# Shaping a minibinder for an Acinetobacter DUF5615 protein

How can a helical protein grip a surface where oily and charged groups lie side by side? The target, a DUF5615 domain-containing protein from Acinetobacter, presents strands bearing leucines and aromatic rings, bordered by loops with charges of both signs. A binder must cover the nonpolar groups without stranding the polar ones.

Target sequence, possibly one domain of the protein: MKANEMDLIEKLGGYEKAKAIVTQNIKDFEEAVDEVGIYHPSSGWIVHEDLVKELLEYRREHNIYEEGDKVVMISKRCAPKLWTWIHTTNWRPNHSLLDCGENLLYPFSNDEFRHATDAEIDANRRLDL

Starting binder, 86 residues: DEEVKKLLEDVVFLFDQSSEFYNAYESGEVDEYLSDEENREKVKKLNRQIAAIFENDEVLSKLSEDEIEALESMMKLIVFYVQFKN

Structure prediction before any mutation:
Amino acid sequence: MKANEMDLIEKLGGYEKAKAIVTQNIKDFEEAVDEVGIYHPSSGWIVHEDLVKELLEYRREHNIYEEGDKVVMISKRCAPKLWTWIHTTNWRPNHSLLDCGENLLYPFSNDEFRHATDAEIDANRRLDL
Amino acid sequence: DEEVKKLLEDVVFLFDQSSEFYNAYESGEVDEYLSDEENREKVKKLNRQIAAIFENDEVLSKLSEDEIEALESMMKLIVFYVQFKN
Repeated sequence: MKANEMDLIEKLGGYEKAKAIVTQNIKDFEEAVDEVGIYHPSSGWIVHEDLVKELLEYRREHNIYEEGDKVVMISKRCAPKLWTWIHTTNWRPNHSLLDCGENLLYPFSNDEFRHATDAEIDANRRLDL
Repeated sequence: DEEVKKLLEDVVFLFDQSSEFYNAYESGEVDEYLSDEENREKVKKLNRQIAAIFENDEVLSKLSEDEIEALESMMKLIVFYVQFKN
């Protein structure tokens, strides 16, 4: 299952092309009442929600961040709080601006955080396993 | 252009405006200062104003490294006391 999911992003021509498909599906979805998707000759019918999930898993594997992604601090010395990724910083190299809630912004080095897992998002905290 | 000019004028006042919170921090009176909801909202707004300054490349280019470090430190200090203190 996972190997096929990673192959799907590459079969679609890489991350940016797969993301563009999702962007178009969202526009089409506003008018649809049924399942939204796209047919691809090599992969058959691709359900929109499955592609969104594959894109997220690709980001998690490749340390790619998009606005809205949930992250946690790697160090156990840091509070196990969830943060929201906003964008990279202009004034510090290799840093990202994160929102800790209430639209309060804090710059972190990109080495200090990682994607939160689905379990961590459900728990609303870092899980120290 | 007018937005940039306004932001540059605001930098001078941001250093002055932050002194209220900084004085409370240095005197150990942060808890009393932030117990006032108006002050709490004021410092949250200050955090966002600093972020807006940093996100404007033209304004950012006119700041010294010392000014950037001071504003960044204030940004971090606000988050610490508003979200993580207690």

All structures and changes in binding described here are computed, and none is measured.

At the start, binder helix 3 reaches from target Glu102 past Leu104 and Leu105 to His87 and Trp91. Helix 4 meets the target's Asn90–Trp91 loop, and helix 5 runs from target Arg92 across Tyr106 to Trp83. Each trial substitutes binder residues in the current lead, the best design up to that point.

## Trial 1: leucine in place of Met75, phenylalanine in place of Lys76

As long as these substitutions are included, the binder is predicted to underperform the starting design. In helix 5, Met75 rests against target Leu105 and Lys76 against target Tyr106 and Pro107. Both replacements touch only Tyr106, so the narrower coverage may be the cost. The starting design remains the current lead.

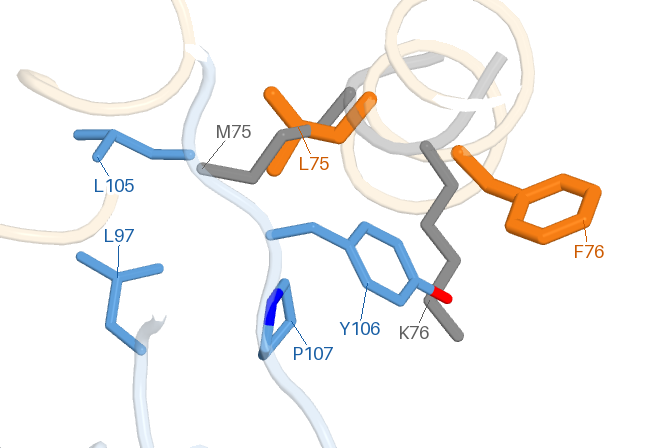
Leu75 and Phe76 near target Leu105, Tyr106 and Pro107, with old side chains gray, new ones orange and target residues blue. The close-ups each come from a single predicted structure, whose polar contacts are dashed; the text follows the consensus of the predictions, so the two can differ.

## Trial 2: tyrosine in place of Arg48, proline in place of Lys76, asparagine in place of Gln83

Relative to the current lead, this set is predicted to make a far poorer binder. The original residues touch target Asn103, Tyr106 and Glu102, among others, but the variant cannot be placed reliably enough to compare contacts. Proline lacks a backbone amide hydrogen and may disrupt helix 5.

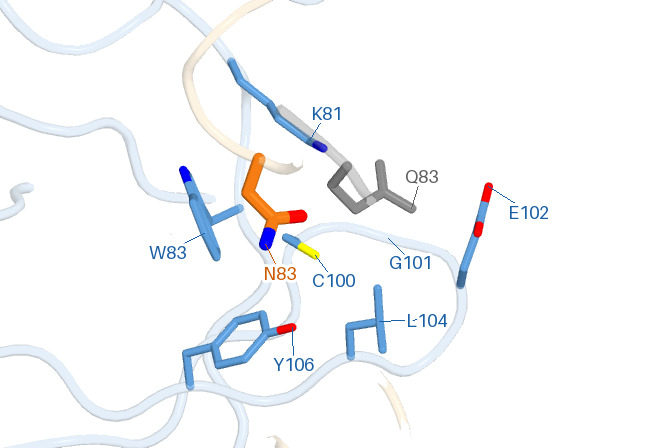
Asparagine in place of Gln83, near target Cys100, Glu102 and Leu104.

## Trial 3: aspartate in place of Glu65, phenylalanine in place of Lys76, leucine in place of Phe84

Taken together, these substitutions appear to favor predicted binding. All lie in helix 5. The shorter Asp65 gives up a salt bridge to target Arg92, Phe76 lies against target Tyr106, and Leu84 keeps target Trp83 while releasing Ala79 and Lys81. Binder Ala51 now reaches target Leu105, and the Gln83 backbone hydrogen-bonds to target Lys81.

The helix may seat better, but Phe76 also appears in trial 1, and no single substitution can claim the gain. All three enter the current lead.

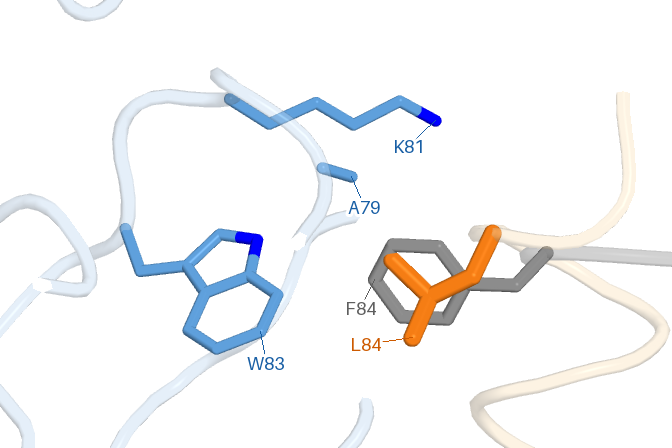
Leucine in place of Phe84, near target Ala79, Lys81 and Trp83.

## Trial 4: tyrosine in place of Leu60, arginine in place of Leu84

With this pair, the modelled association seems to deteriorate. Tyr60, in helix 4, touches target Trp91 just as leucine does. Arg84 loses target Trp83, and neighboring Gln83 loses its hydrogen bonds to target Lys81 and Glu102. A positive charge may be unwelcome near that lysine. Neither substitution is kept.

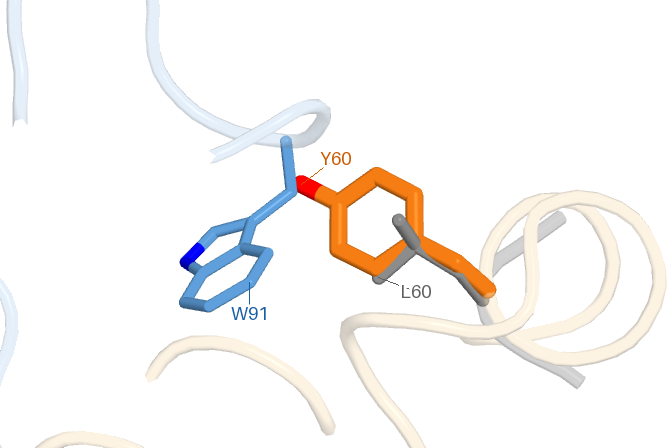
Tyrosine in place of Leu60, beside target Trp91.

## Trial 5: arginine in place of Glu72, serine in place of Ile78

The computed binding outlook for this pair is strongly negative. Glu72, in helix 5, forms a salt bridge with target Arg92 and a hydrogen bond with Trp91. Arginine loses both and bonds to target Tyr106 instead, so charge reversal is a plausible cause. Position 78 only grazes target Leu104 either way, though serine could weaken the binder's own packing.

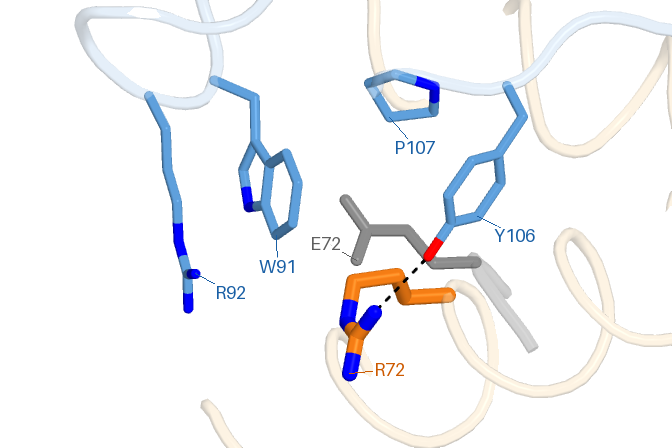
Arginine in place of Glu72, near target Trp91, Arg92 and Tyr106.

## Trial 6: lysine in place of Arg40, leucine in place of Gln83

With both included, the binder is expected to track the current lead closely. Lys40, in helix 3, drops arginine's salt bridge to target Glu102. Leu83 trades glutamine's hydrogen bonds for broader contact with target Cys100, Gly101, Glu102 and Leu104. Nonpolar burial may offset the polar losses. The current lead is unchanged.

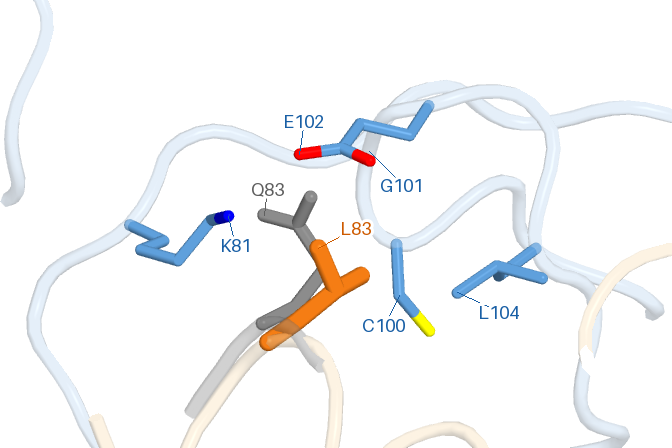
Leucine in place of Gln83, near target Cys100, Glu102 and Leu104.

## Trial 7: lysine in place of Arg40, tyrosine in place of Phe76, proline in place of Asn86

These substitutions are predicted to make a poorer binder than the current lead. Lys40 again misses target Glu102, Tyr76 meets target Tyr106 as phenylalanine does, and the binder's last residue has no lasting contact in either form. The lost salt bridge may matter more without Leu83, but the contacts do not settle this.

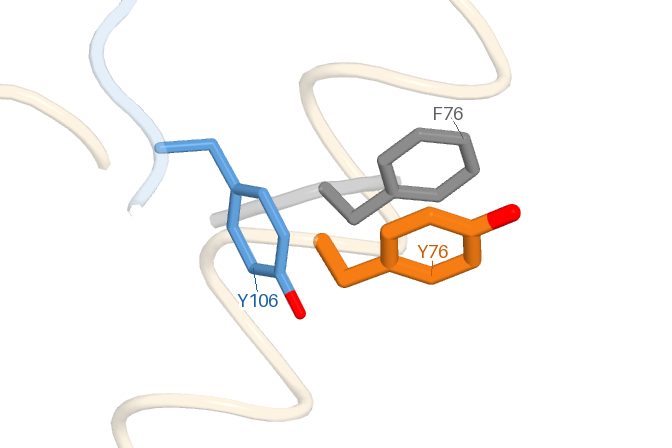
Tyrosine in place of Phe76, beside target Tyr106.

## Trial 8: leucine in place of Phe54, tyrosine in place of Leu60

Taken as a pair, these substitutions appear to favor binding in the prediction. Leu54, in helix 3, keeps the contact with target Trp91. Tyr60 keeps it too, while also touching target Asn90 and hydrogen-bonding to its backbone. Binder Glu55 gains contact with Trp91, and Leu84 with target Lys81.

Tyr60 makes no such bond in trial 4, where Phe54 is present, so the smaller leucine may give it room. Both join the current lead.

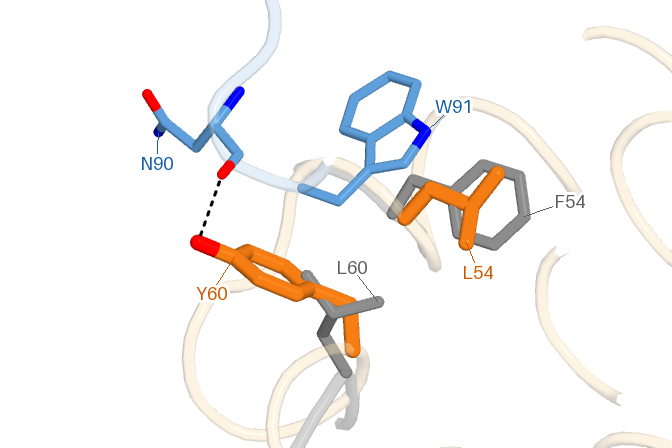
Leu54 and Tyr60 beside target Asn90 and Trp91.

## Trial 9: alanine in place of Ser35, phenylalanine in place of Leu54, alanine in place of Gln83

With these three, the predicted association weakens. Position 35, in helix 2, makes no steady contact either way. Phe54 still meets target Trp91, but binder Asp57 loses its hydrogen bond to target Asn90. Ala83 touches target Lys81, Trp83 and Cys100 while forfeiting glutamine's hydrogen bonds. Losses at either end of the site could contribute.

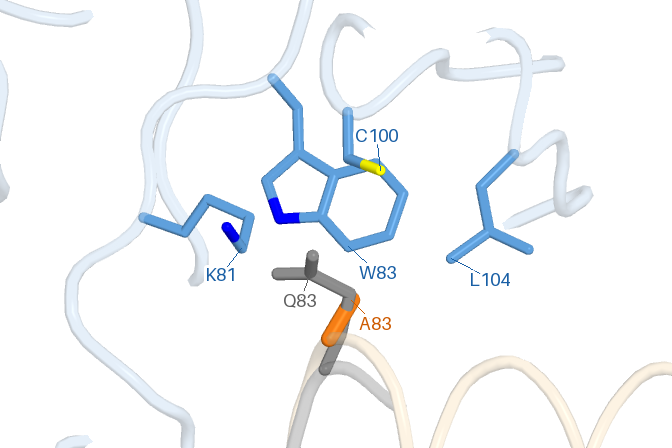
Alanine in place of Gln83, near target Lys81, Trp83 and Cys100, with the old binder laid onto the new pose.

## Trial 10: tryptophan in place of Glu55, isoleucine in place of Phe76, threonine in place of Ile78

The predicted binding outlook here is strongly negative. Trp55, in helix 3, spreads over target Ile86, His87, Leu97 and Leu105 but loses glutamate's hydrogen bond to His87. Ile76 keeps target Tyr106, and Thr78 leaves target Leu104. Binder Tyr60 loses its bond to target Asn90, and Met75 loses target Leu105. The large ring may gain contacts by displacing its neighbors.

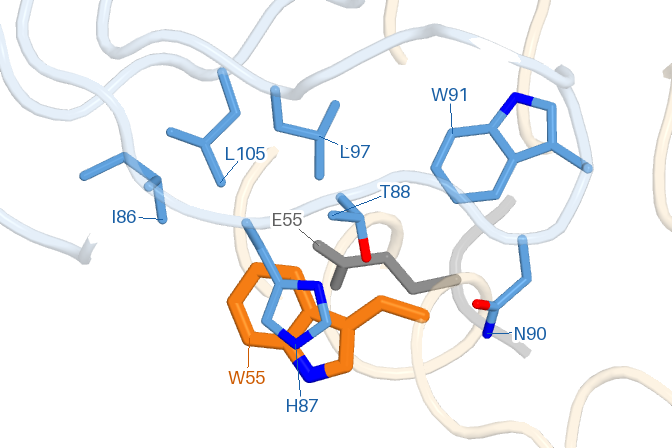
Tryptophan in place of Glu55, near target His87, Leu97 and Leu105.

## Trial 11: lysine in place of Glu38, aspartate in place of Glu72

As long as it carries this pair, the binder is expected to trail the current lead. Position 38, in helix 3, stays clear of the target. Asp72 retains the salt bridge to target Arg92 but exchanges Trp91 and Pro107 for Tyr106, while binder Tyr60 lets go of target Asn90. Glutamate's reach, as well as its charge, may matter.

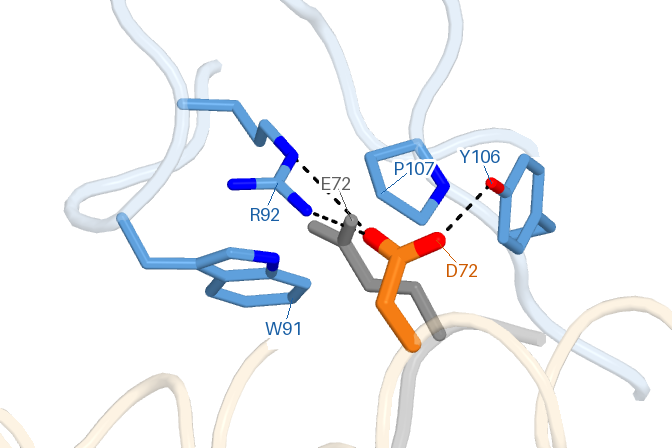
Aspartate in place of Glu72, near target Trp91, Arg92 and Tyr106.

## Trial 12: valine in place of Ala51, phenylalanine in place of Leu54, glutamate in place of Val82

Relative to the current lead, this set yields a poorer predicted binder. Val51 and Phe54 keep their target partners, Leu105 and Trp91. In helix 5, Glu82 abandons valine's contact with target Leu104, and binder Arg40 loses its bridge to target Glu102. A carboxylate probably makes a poor cover for leucine.

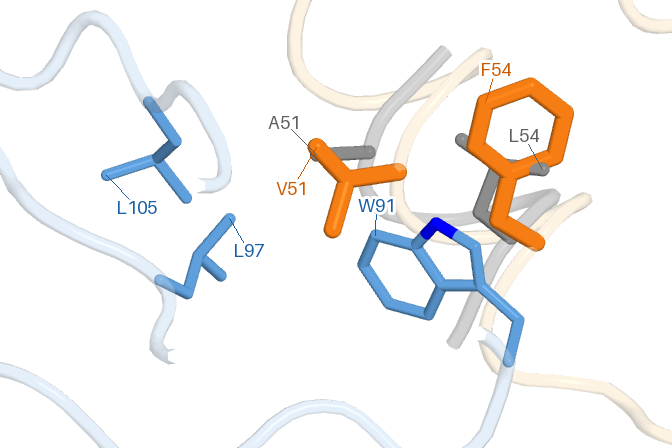
Val51 and Phe54 near target Trp91, Leu97 and Leu105.

## Trial 13: proline in place of Asp57, leucine in place of Met75

Together, these substitutions appear neutral for predicted binding. Pro57, in helix 4, gives up the hydrogen bond to target Asn90. Leu75 touches only target Tyr106, whereas methionine spans Leu105 through Pro107. The contacts do not explain this tolerance, which cautions against blaming Leu75 alone for trial 1. The current lead stands.

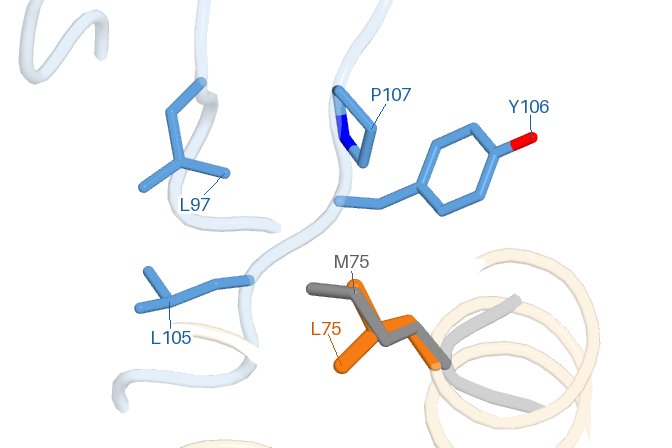
Leucine in place of Met75, near target Leu105, Tyr106 and Pro107.

## Trial 14: serine in place of Ala51, methionine in place of Leu54

With this pair, the modelled association seems to deteriorate sharply. Alanine sits against target Leu105, whereas serine only brushes Leu97 and Leu105. Met54 keeps target Trp91, but binder Asp57 and Tyr60 both lose their bonds to target Asn90. A hydroxyl among leucines and a loosened hold on the loop could each be costly.

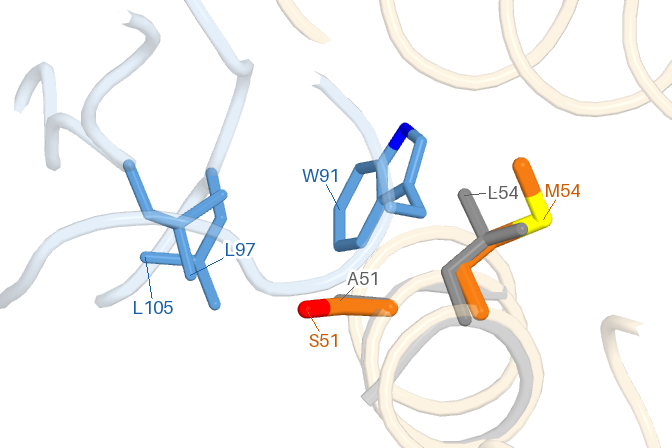
Ser51 and Met54 near target Trp91, Leu97 and Leu105.

## Trial 15: methionine in place of Glu72, alanine in place of Val79

The computed outlook for binding is strongly negative. Met72 touches target Trp91 and Arg92 but supplies neither glutamate's hydrogen bond nor its salt bridge. Ala79 falls short of target Cys100 and Leu104, which valine covers. Helix 5 thus appears to lose a polar and a nonpolar anchor at once.

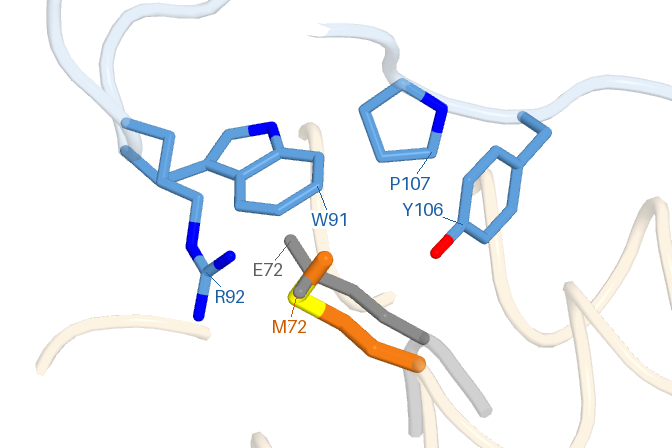
Methionine in place of Glu72, near target Trp91 and Arg92.

## Trial 16: phenylalanine in place of Leu54, arginine in place of Tyr60

With both included, the binder is predicted to underperform the current lead. Each new residue touches target Trp91, but Arg60 lacks tyrosine's hold on target Asn90, and binder Glu72 loses its hydrogen bond to Trp91. Merely touching the tryptophan seems insufficient.

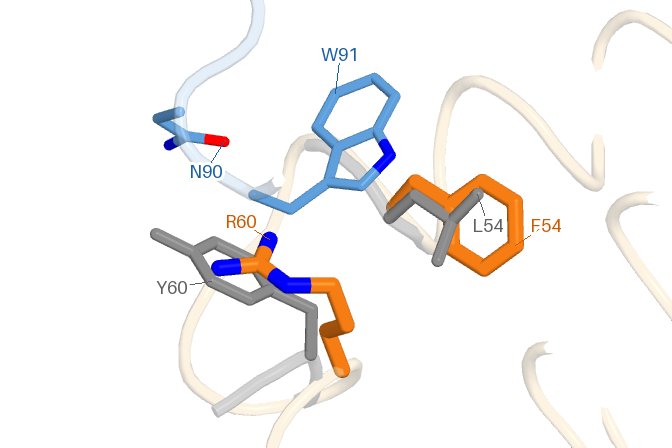
Phe54 and Arg60 near target Asn90 and Trp91.

## Trial 17: tyrosine in place of Lys44, lysine in place of Val82

These substitutions are expected to make a much poorer binder than the current lead. Lys44, in helix 3, lays its carbon chain against target Leu104 and pairs its charge with Glu102. Tyrosine preserves only the first role, and binder Arg40's salt bridge also disappears. Lys82, like Glu82 earlier, leaves target Leu104, suggesting that neither charge suits this position.

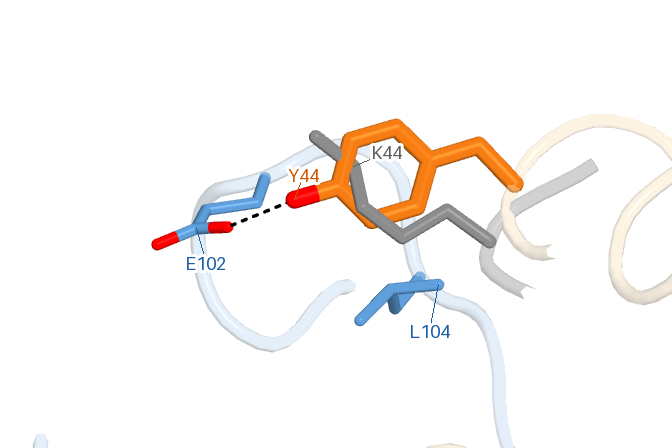
Tyrosine in place of Lys44, near target Glu102 and Leu104.

## Trial 18: tyrosine in place of Arg48, lysine in place of Glu72, asparagine in place of Ile78

Taken together, these substitutions appear to strongly disfavor predicted binding. The modelled placement is too uncertain to assign new contacts. Lys72 would put a positive charge where glutamate pairs with target Arg92, but losing Arg48's contact with target Asn103 or making position 78 polar could also contribute.

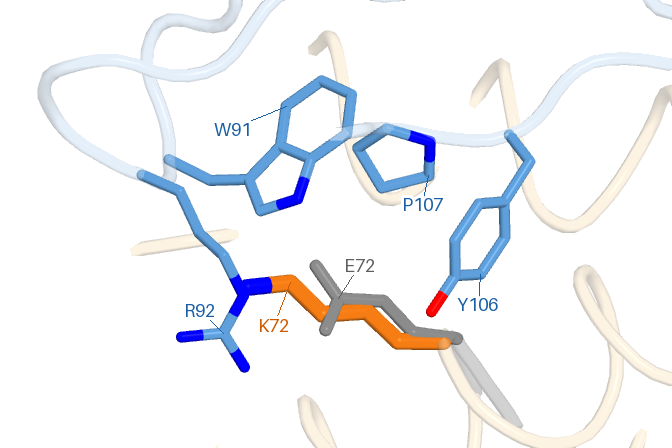
Lysine in place of Glu72, near target Trp91 and Arg92, with the variant laid onto the earlier design's pose.

## Trial 19: glutamate in place of Arg40, threonine in place of Val79

With this pair, the predicted association deteriorates markedly. Glu40 replaces a salt bridge with a like charge close to target Glu102. Thr79, though shaped like valine, leaves target Cys100 and Leu104 for Tyr106. Repulsion and lost nonpolar cover probably compound each other.

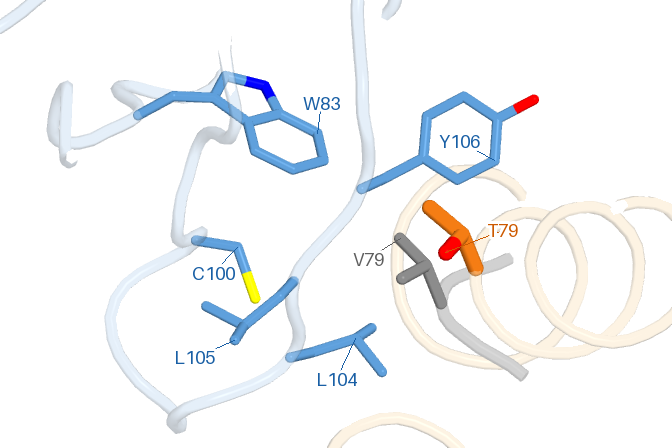
Threonine in place of Val79, near target Cys100, Leu104 and Tyr106.

## What this target wants from a binder

The best design is that of trial 8, which carries Leu54, Tyr60, Asp65, Phe76 and Leu84. It is predicted to bind far better than the starting design, with a confidently modelled interface.

Final sequence: DEEVKKLLEDVVFLFDQSSEFYNAYESGEVDEYLSDEENREKVKKLNRQIAAILENDEVYSKLSDDEIEALESMMFLIVFYVQLKN

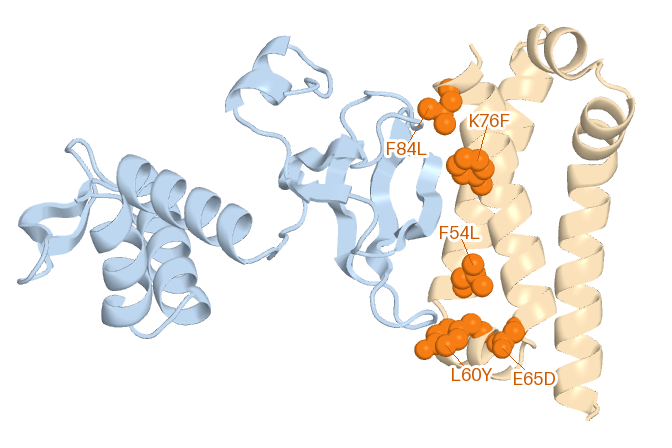
The final complex, with the target pale blue, the binder pale orange and side chains that differ from the start as orange spheres.

Because substitutions come in groups, preferences at single positions are inferences. Over the target's strands, the predictions favor nonpolar binder residues: Ala51 at Leu105, Val79 and Val82 at Leu104, Phe76 at Tyr106 and Leu84 at Trp83. At the target's Asn90–Trp91 loop, they favor the compact Leu54 together with Tyr60, whose side chain offers both a ring and a hydrogen bond.

At the edges, they favor complementary polar groups: binder Arg40 and Lys44 for target Glu102, Glu55 for target His87, and Glu72 for target Arg92 and Trp91. Binder positions 57, 75 and 83 appear more forgiving in some combinations.

The predictions argue against an acid at binder position 40, a base or a shorter acid at 72, and a charge at 82 or 84. They also discourage polar residues at 51, 78 and 79, a bulky ring at 55, and proline in the middle of helix 5.